User: The target is the lipoprotein with Yx(FWY)xxD motif from Micrococcaceae, possibly just one domain of it.

Target sequence: MKLTFSAAAALLAAGLLGLTGCGAGDNTATAPEPESVAPAPPTPSVPQTPLAPEPQGGAELKVADSDLGEIVVDSRGMTVYYFTKDVKDSGKSNCTGECIAAWPPVLTESDNPKVEGITATIGTITTPEGRKQITIDGMPIYYWVKDKAPGDTTGQGVNDVWYVVAPDGEMVRK

Starting nanobody, numbered sequentially along the chain: QVQLQESGGGLVQAGGSLRLSCAASGSNFSNAIMGWYRQAPGKQREFVAISVESLPYYAGSVKGRFTISRDNAKNTVYLQMNSLEPEDTAVYYCNVLIGREDYWGQGTQVTVSA

This is the structural model for those sequences.
């Protein structure tokens, strides 16, 4: 039983928001989600890539300094990676199946993702699920599941096939 | 509460092998990411290997020498370490990621003598 307990989470309402919940005892639920939503695995299943795509009006990809030099990051500063087994301009990702749980694709809702500071060509490919994954210089890009915060580049060099991207689209191999 | 029980560390001569084990309990681990990190004296903790579902991922410095494996029925992750070098000397930590929370073992010492 994980922490669920937030017993707390569910308390009260006086008529405002709230689902006070009351049905099941609070039928309307608040306790939110008893299911560990919280809990779970990373990709919570719904990993959502940071979809917080929301940086409205801002660029979906930009440049940040890192221990590896200047690198491409998403709007929140999260590092993106190339996979060396992808084939440039092939229109598809070779990270499929279980690979995606470790390396979620960087997705966009735009046909022309806005970028800042990046001189490489930006495009998209369609994933098997029908979503758009961003490409840089014809190569799909991904996140690493163990990066937790902006500035993390812990996917660099993993299995000798995952590398961060420089602003000109070159793979940083150090 | 999540508990991680490591074992298998010890002293070995260069070129030798060790196998580490980490048994996890106290939660549902079916979607957990399990693996190993290490910390040598005076250095920061560094990634060694993780298993995501059935796929293994390794740091470049150990790829080809170390093998991670996992027994989901026992919630146990293993690290087979072959061709050990003195630079592999470190405390090895089991790591389990569930959701966004990382859990760490207490560490087991591995010492590789020249």
């Amino acid at each position: 039983m994980k922490l669920t307990f937030s017993a707390a989470a569910a308390l009260l309402a006086a008529g405002l928001l709230g689902l006070t919940g009351c049905g099941a005892g609070d039928n309307t639920a608040t306790a939110p989600e008893p299911e560990s939503v919280a809990p779970a695995p990373p990709t919570p299943s719904v990993p959502q890539t940071p979809l917080a795509p929301e940086p409205q009006g801002g660029a979906e990809l930009k440049v940040a300094d890192s221990d590896l030099g200047e690198i491409v990051v998403d709007s929140r500063g999260m590092t993106v990676y190339y996979f060396t087994k992808d084939v440039k301009d092939s229109g598809k990702s070779n990270c499929t199946g279980e690979c995606i749980a470790a390396w979620p694709p960087v997705l966009t809702e735009s046909d022309n993702p806005k970028v800042e500071g990046i001189t490489a060509t930006i495009g998209t490919i369609t994933t098997p699920e029908g979503r758009k994954q961003i490409t840089i210089d014809g190569m799909p890009i991904y996140y690493w599941v163990k990066d937790k915060a902006p500035g993390d580049t812990t996917g660099q060099g993993v299995n000798d096939v995952w590398y961060v991207v420089a602003p000109d689209g070159e793979m940083v191999r150090k | 509460q999540v508990q991680l029980q490591e074992s298998g560390g010890g002293l070995v001569q260069a070129g030798g092998s060790l196998r580490l084990s980490c048994a996890a309990s106290g939660s549902n681990f079916s979607n957990a990411i399990m693996g190993w990190y290490r910390q040598a004296p005076g250095k920061q903790r560094e990634f060694v290997a993780i298993s995501v579902e059935s796929l293994p991922y390794y740091a470049g410095s150990v790829k080809g020498r170390f093998t991670i494996s996992r027994d989901n029925a026992k919630n146990t992750v293993y690290l087979q370490m072959n061709s050990l070098e003195p630079e592999d000397t470190a405390v090895y930590y089991c790591n389990v990621l569930i959701g966004r929370e990382d859990y760490w073992g207490q560490g087991t010492q591995v010492t590789v003598s020249a």

Expert: The structures here are models, and every statement about binding is a prediction drawn from them rather than a measurement.

User: What happens with P56A and Y58L together in the binder's CDR2?

Expert: The predicted effect is strongly negative. In the starting design, the backbones of P56 and Y58 both hydrogen-bond to target N159. The mutant has no reliable modelled pose, so its contacts are unknown. Either change might disturb how this stretch lies against the target, but their effects cannot be separated.

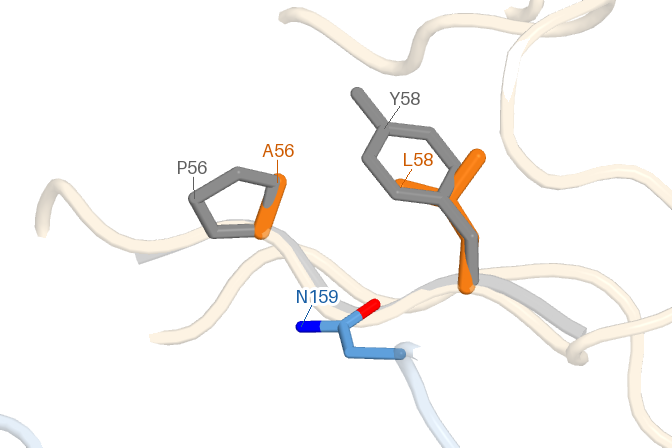
P56A and Y58L beside target N159, with old side chains in gray, new ones in orange and target residues in blue. Each close-up shows one of several predicted models, with close polar atoms joined by dashes; the text goes by what most predictions agree on, which may be fewer bonds.

User: What about Y57F, also in CDR2?

Expert: Computed binding goes down sharply. The binder's Y57 rests against a largely hydrophobic patch formed by target A102, W103, W144 and V158. Phenylalanine keeps the ring and lacks only the hydroxyl, yet the mutant cannot be placed with confidence. No hydrogen bond from that hydroxyl appears at the starting interface, so the contacts do not explain the drop. The starting design stays.

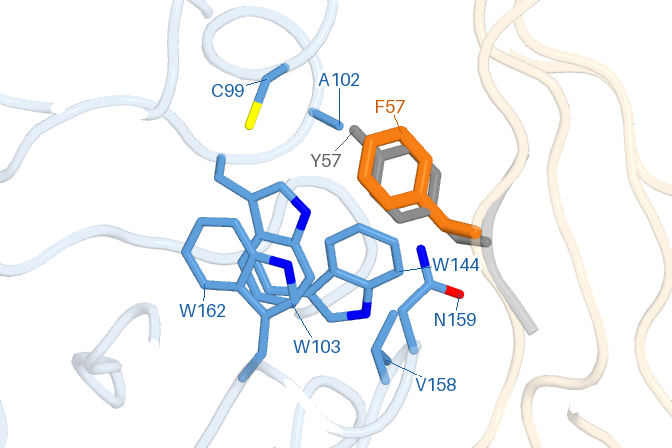
Y57F with target A102, W103, W144, V158 and their neighbours.

User: How does Y58E fare?

Expert: It is predicted to bind far more weakly. The binder's Y58 pairs with target N159 through backbone hydrogen bonds, which glutamate could in principle also make, but no dependable pose emerges. The tyrosine side chain may help hold this segment in shape in a way that a flexible, charged one does not.

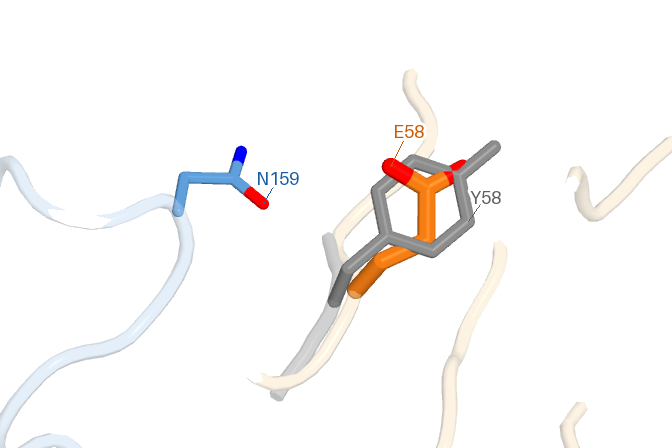
Y58E near target N159, with the mutant laid onto the earlier design's pose.

User: And Y57V?

Expert: This mutant underperforms badly in silico, and its position on the target is uncertain. Valine is hydrophobic but short and branched, so it probably cannot span the patch from target A102 and W103 to W144 and V158 as the tyrosine ring does.

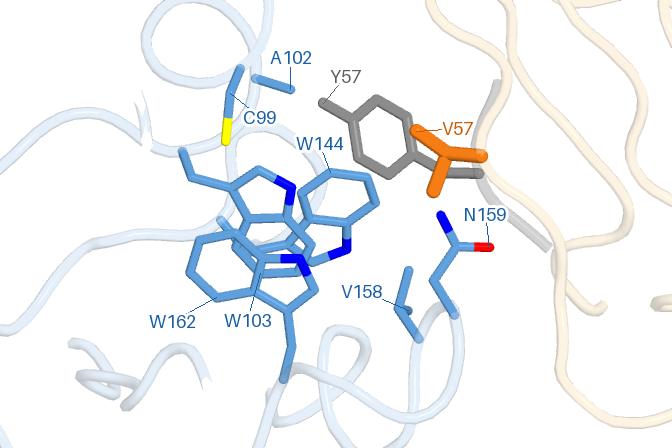
Y57V with target A102, W103, W144, V158 and surrounding residues.

User: What does I33L in CDR1 do alongside S54F in CDR2?

Expert: The pair is predicted to impair binding severely. Beforehand, the binder's I33 leans on target V145, while S54 hydrogen-bonds to target E98 through both backbone and side chain. Phenylalanine removes that hydroxyl and puts a bulky ring by a carboxylate, and leucine reshapes the contact with V145. Either could matter, and there is no trustworthy pose to inspect.

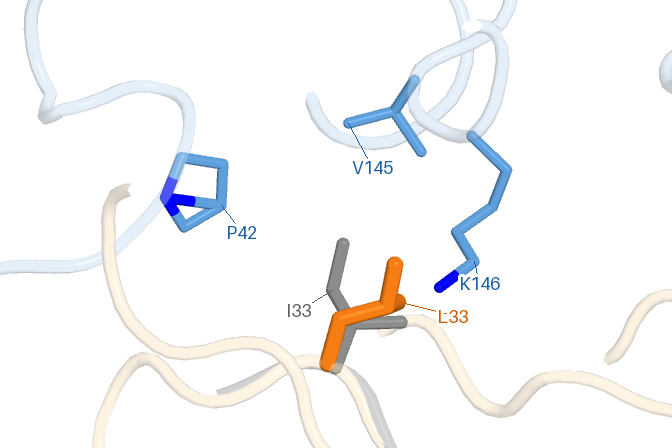
I33L near target V145 and K146, with the mutant laid onto the earlier design's pose.

User: What is the prediction for Y57H?

Expert: Computed binding falls a long way. Histidine offers a ring, but a smaller and more polar one, which plausibly suits the target's tryptophans and V158 less well than tyrosine does. No convincing pose is available to check this. The starting design remains the best design so far.

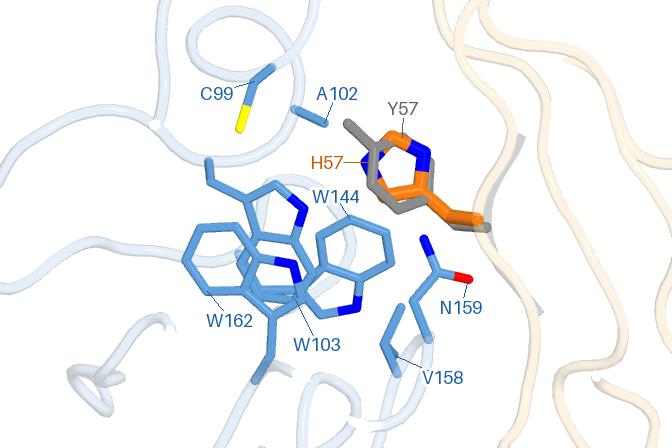
Y57H with target A102, W103, W144, V158 and nearby residues.

User: What comes of E53K in CDR2?

Expert: It is predicted to improve binding. The binder's E53 sits against target E98, bringing like charges close together. K53 still touches E98 and also reaches target A101. No salt bridge is modelled, so the likely benefits are relief of the repulsion and a long side chain that lies along this helical part of the target. The E53K mutant becomes the best design so far.

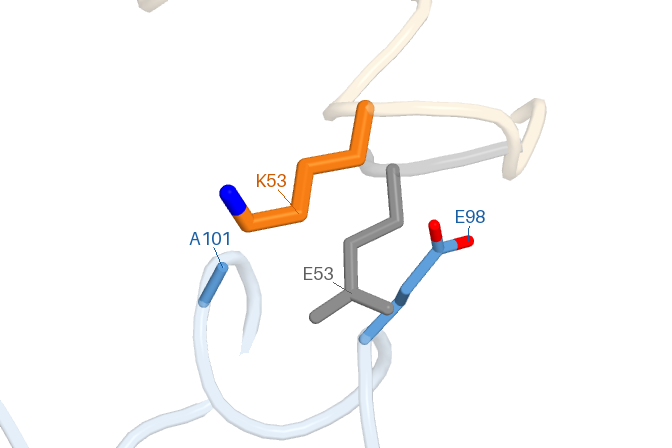
E53K beside target E98 and A101.

User: On that design, what about L55I in CDR2 with D102F in CDR3?

Expert: The predicted effect is negative, and large. The binder's L55 lies against target E98 and C99, and its D102 forms salt bridges with target K146 and K148. Phenylalanine cannot pair with those charges, which makes it a natural suspect. Isoleucine also moves a branch nearer the backbone, however, and with the pose unresolved neither change can be singled out.

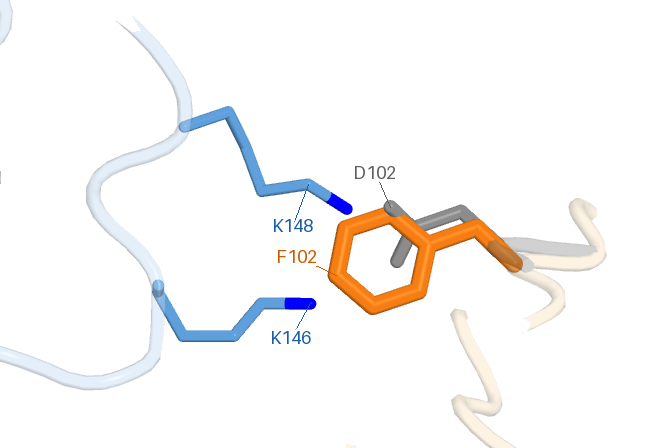
D102F near target K146 and K148, with the mutant laid onto the earlier design's pose.

User: How about I50R in CDR2 with L97F in CDR3?

Expert: This combination is predicted to bind much more weakly. The binder's I50 nestles against target W144 and K146, while L97 only grazes target K146 and K148. Arginine would bring positive charge next to a lysine, and phenylalanine would add bulk with no polar group to offer either lysine. These remain inferences about a paired change that yields no reliable pose.

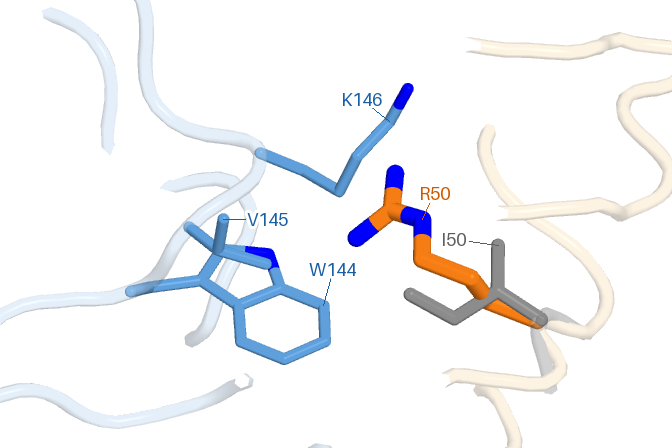
I50R near target W144, V145 and K146, with the mutant laid onto the earlier design's pose.

User: And Y58H with L97P?

Expert: Together they underperform by a wide margin in silico. The binder's Y58 makes the backbone link to target N159, and L97 lies at the edge of the target's lysines. Histidine might support that link less well, or proline might distort CDR3 by restricting its backbone. The mutant's placement is too uncertain to say, and E53K remains the only change carried forward.

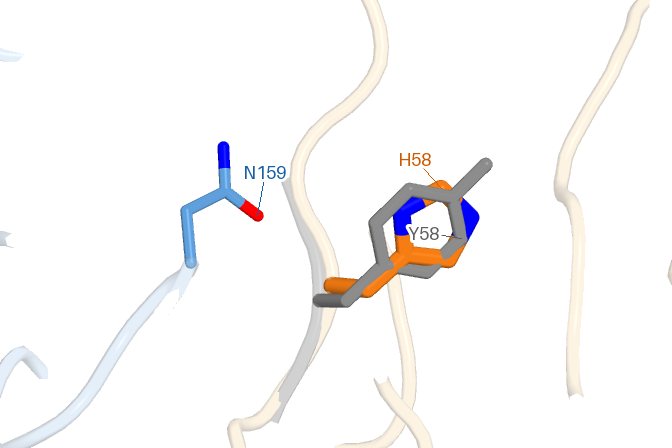
Y58H near target N159, with the mutant laid onto the earlier design's pose.

User: What happens with K53S?

Expert: Computed binding drops steeply. The binder's S53 still touches target E98 but loses the contact that lysine makes with A101. The pose shifts: binder S54 loses its backbone hydrogen bond to E98, while binder G60 gains one to the backbone of target G157. Since serine also avoids the charge repulsion, removing the acid seems insufficient. Lysine's length, its positive charge or both probably help, and K53 stays.

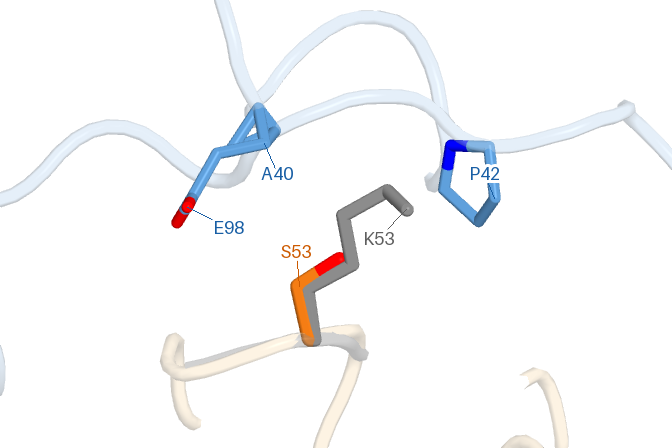
K53S with target E98, A40 and P42, with the old binder laid onto the new pose.

User: What do I50L and P56G do together?

Expert: The mutant is predicted to bind more tightly. The binder's L50 meets target W144 and K146 just as isoleucine does, and G56 keeps the backbone hydrogen bond to target N159. The partners are unchanged, so the contacts do not account for the gain. Glycine may let CDR2 settle more comfortably, or leucine may fit a little differently, but neither is tested alone. Both changes join K53 in the best design so far.

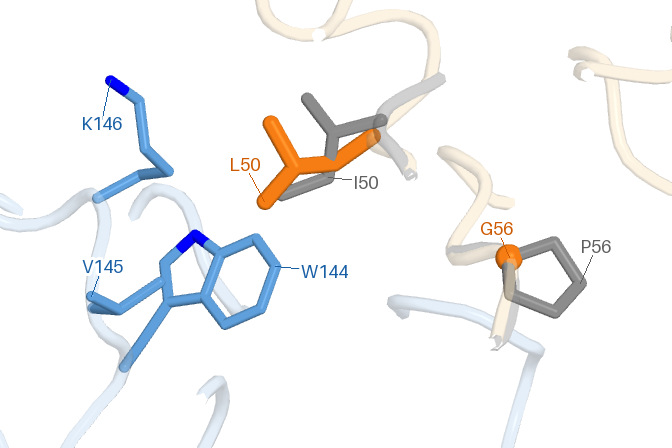
I50L and P56G, with target W144, V145 and K146.

User: What about L97Q in CDR3?

Expert: The predicted effect is positive. The binder's L97 only brushes target V145, K146 and K148, whereas Q97 hydrogen-bonds to both lysines. Glutamine's amide oxygen can accept hydrogen bonds from their charged ends, which probably turns a marginal hydrophobic contact into a useful polar one. Q97 is carried forward.

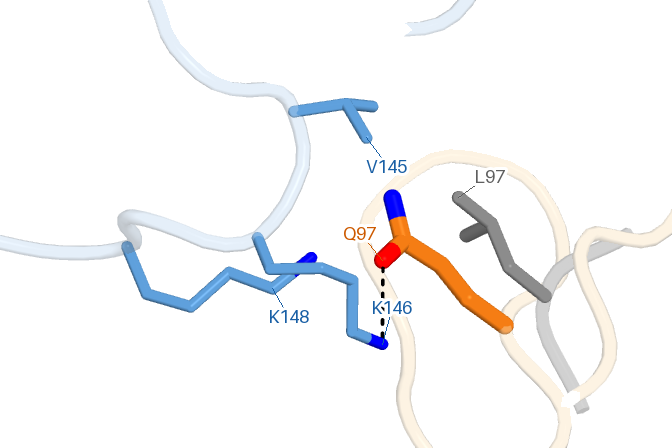
L97Q beside target V145, K146 and K148.

User: How does L50I with Y57F fare on this design?

Expert: It outperforms the best design so far in silico and takes its place. The binder's restored I50 touches target W144 and K146, and F57 covers the same A102, W103, W144 and V158 patch as tyrosine. The pose shifts, perhaps seating the nonpolar ring better, though the gain cannot be assigned to either change.

Y57F is strongly unfavorable in the predictions for the starting design, which also has I50. What differs now is K53, G56 and Q97, so the effect of phenylalanine appears to depend on the rest of the binder.

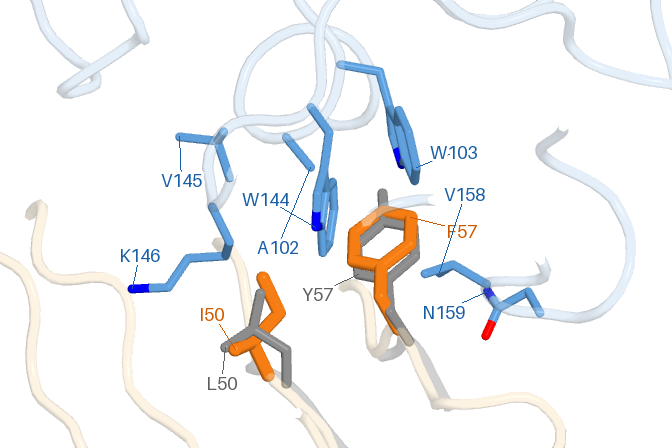
L50I and Y57F with target A102, W103, W144, K146, V158 and their neighbours.

User: And Y58K?

Expert: It is predicted to impair binding. The binder's K58 keeps the backbone hydrogen bonds to target N159, and binder G60 gains a backbone bond to target G157, so the contacts do not explain the loss. As with the other replacements here, tyrosine may give the segment structural support that the new side chain lacks. Y58 stays.

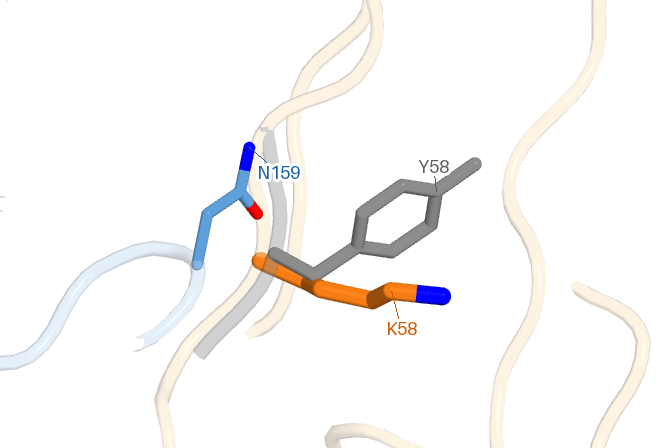
Y58K beside target N159.

User: Which design comes out best overall?

Expert: The one carrying E53K, P56G, Y57F and L97Q, with position 50 back at isoleucine. It is predicted to bind far more tightly than the starting design, and its interface is modelled with confidence.

Final sequence: QVQLQESGGGLVQAGGSLRLSCAASGSNFSNAIMGWYRQAPGKQREFVAISVKSLGFYAGSVKGRFTISRDNAKNTVYLQMNSLEPEDTAVYYCNVQIGREDYWGQGTQVTVSA

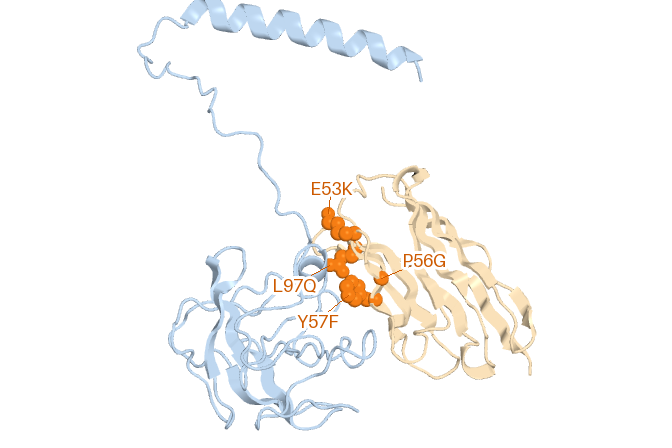
The whole final complex, with the target in pale blue, the binder in pale orange and side chains that differ from the start as orange spheres.

User: What does this target want from a binder?

Expert: The predictions favor a large aromatic residue at binder position 57, against target A102, W103, W144 and V158. Tyrosine serves in the starting design and phenylalanine in the final one, while valine and histidine fare poorly in the starting design. Hydrophobic binder residues I33, F47, V52, L55 and isoleucine or leucine at 50 supply the surrounding contacts.

Near target E98, the predictions favor lysine at binder position 53 over an acid or a short serine, with S54 beside it supplying hydrogen bonds. Target N159 is held by the binder's backbone at 56 and 58, with glycine at 56 in the best design and tyrosine preferred at 58, where every mutant with a replacement fares worse. The binder's framework K63 adds a salt bridge to target D160.

Target K146 and K148 appear to want acidic or hydrogen-bonding partners, which CDR3 provides through N95, Q97 and D102. The predictions argue against placing like charges together and, more tentatively because those changes come in pairs, against arginine at binder position 50, bulky nonpolar residues at 54, 97 or 102, and proline at 97.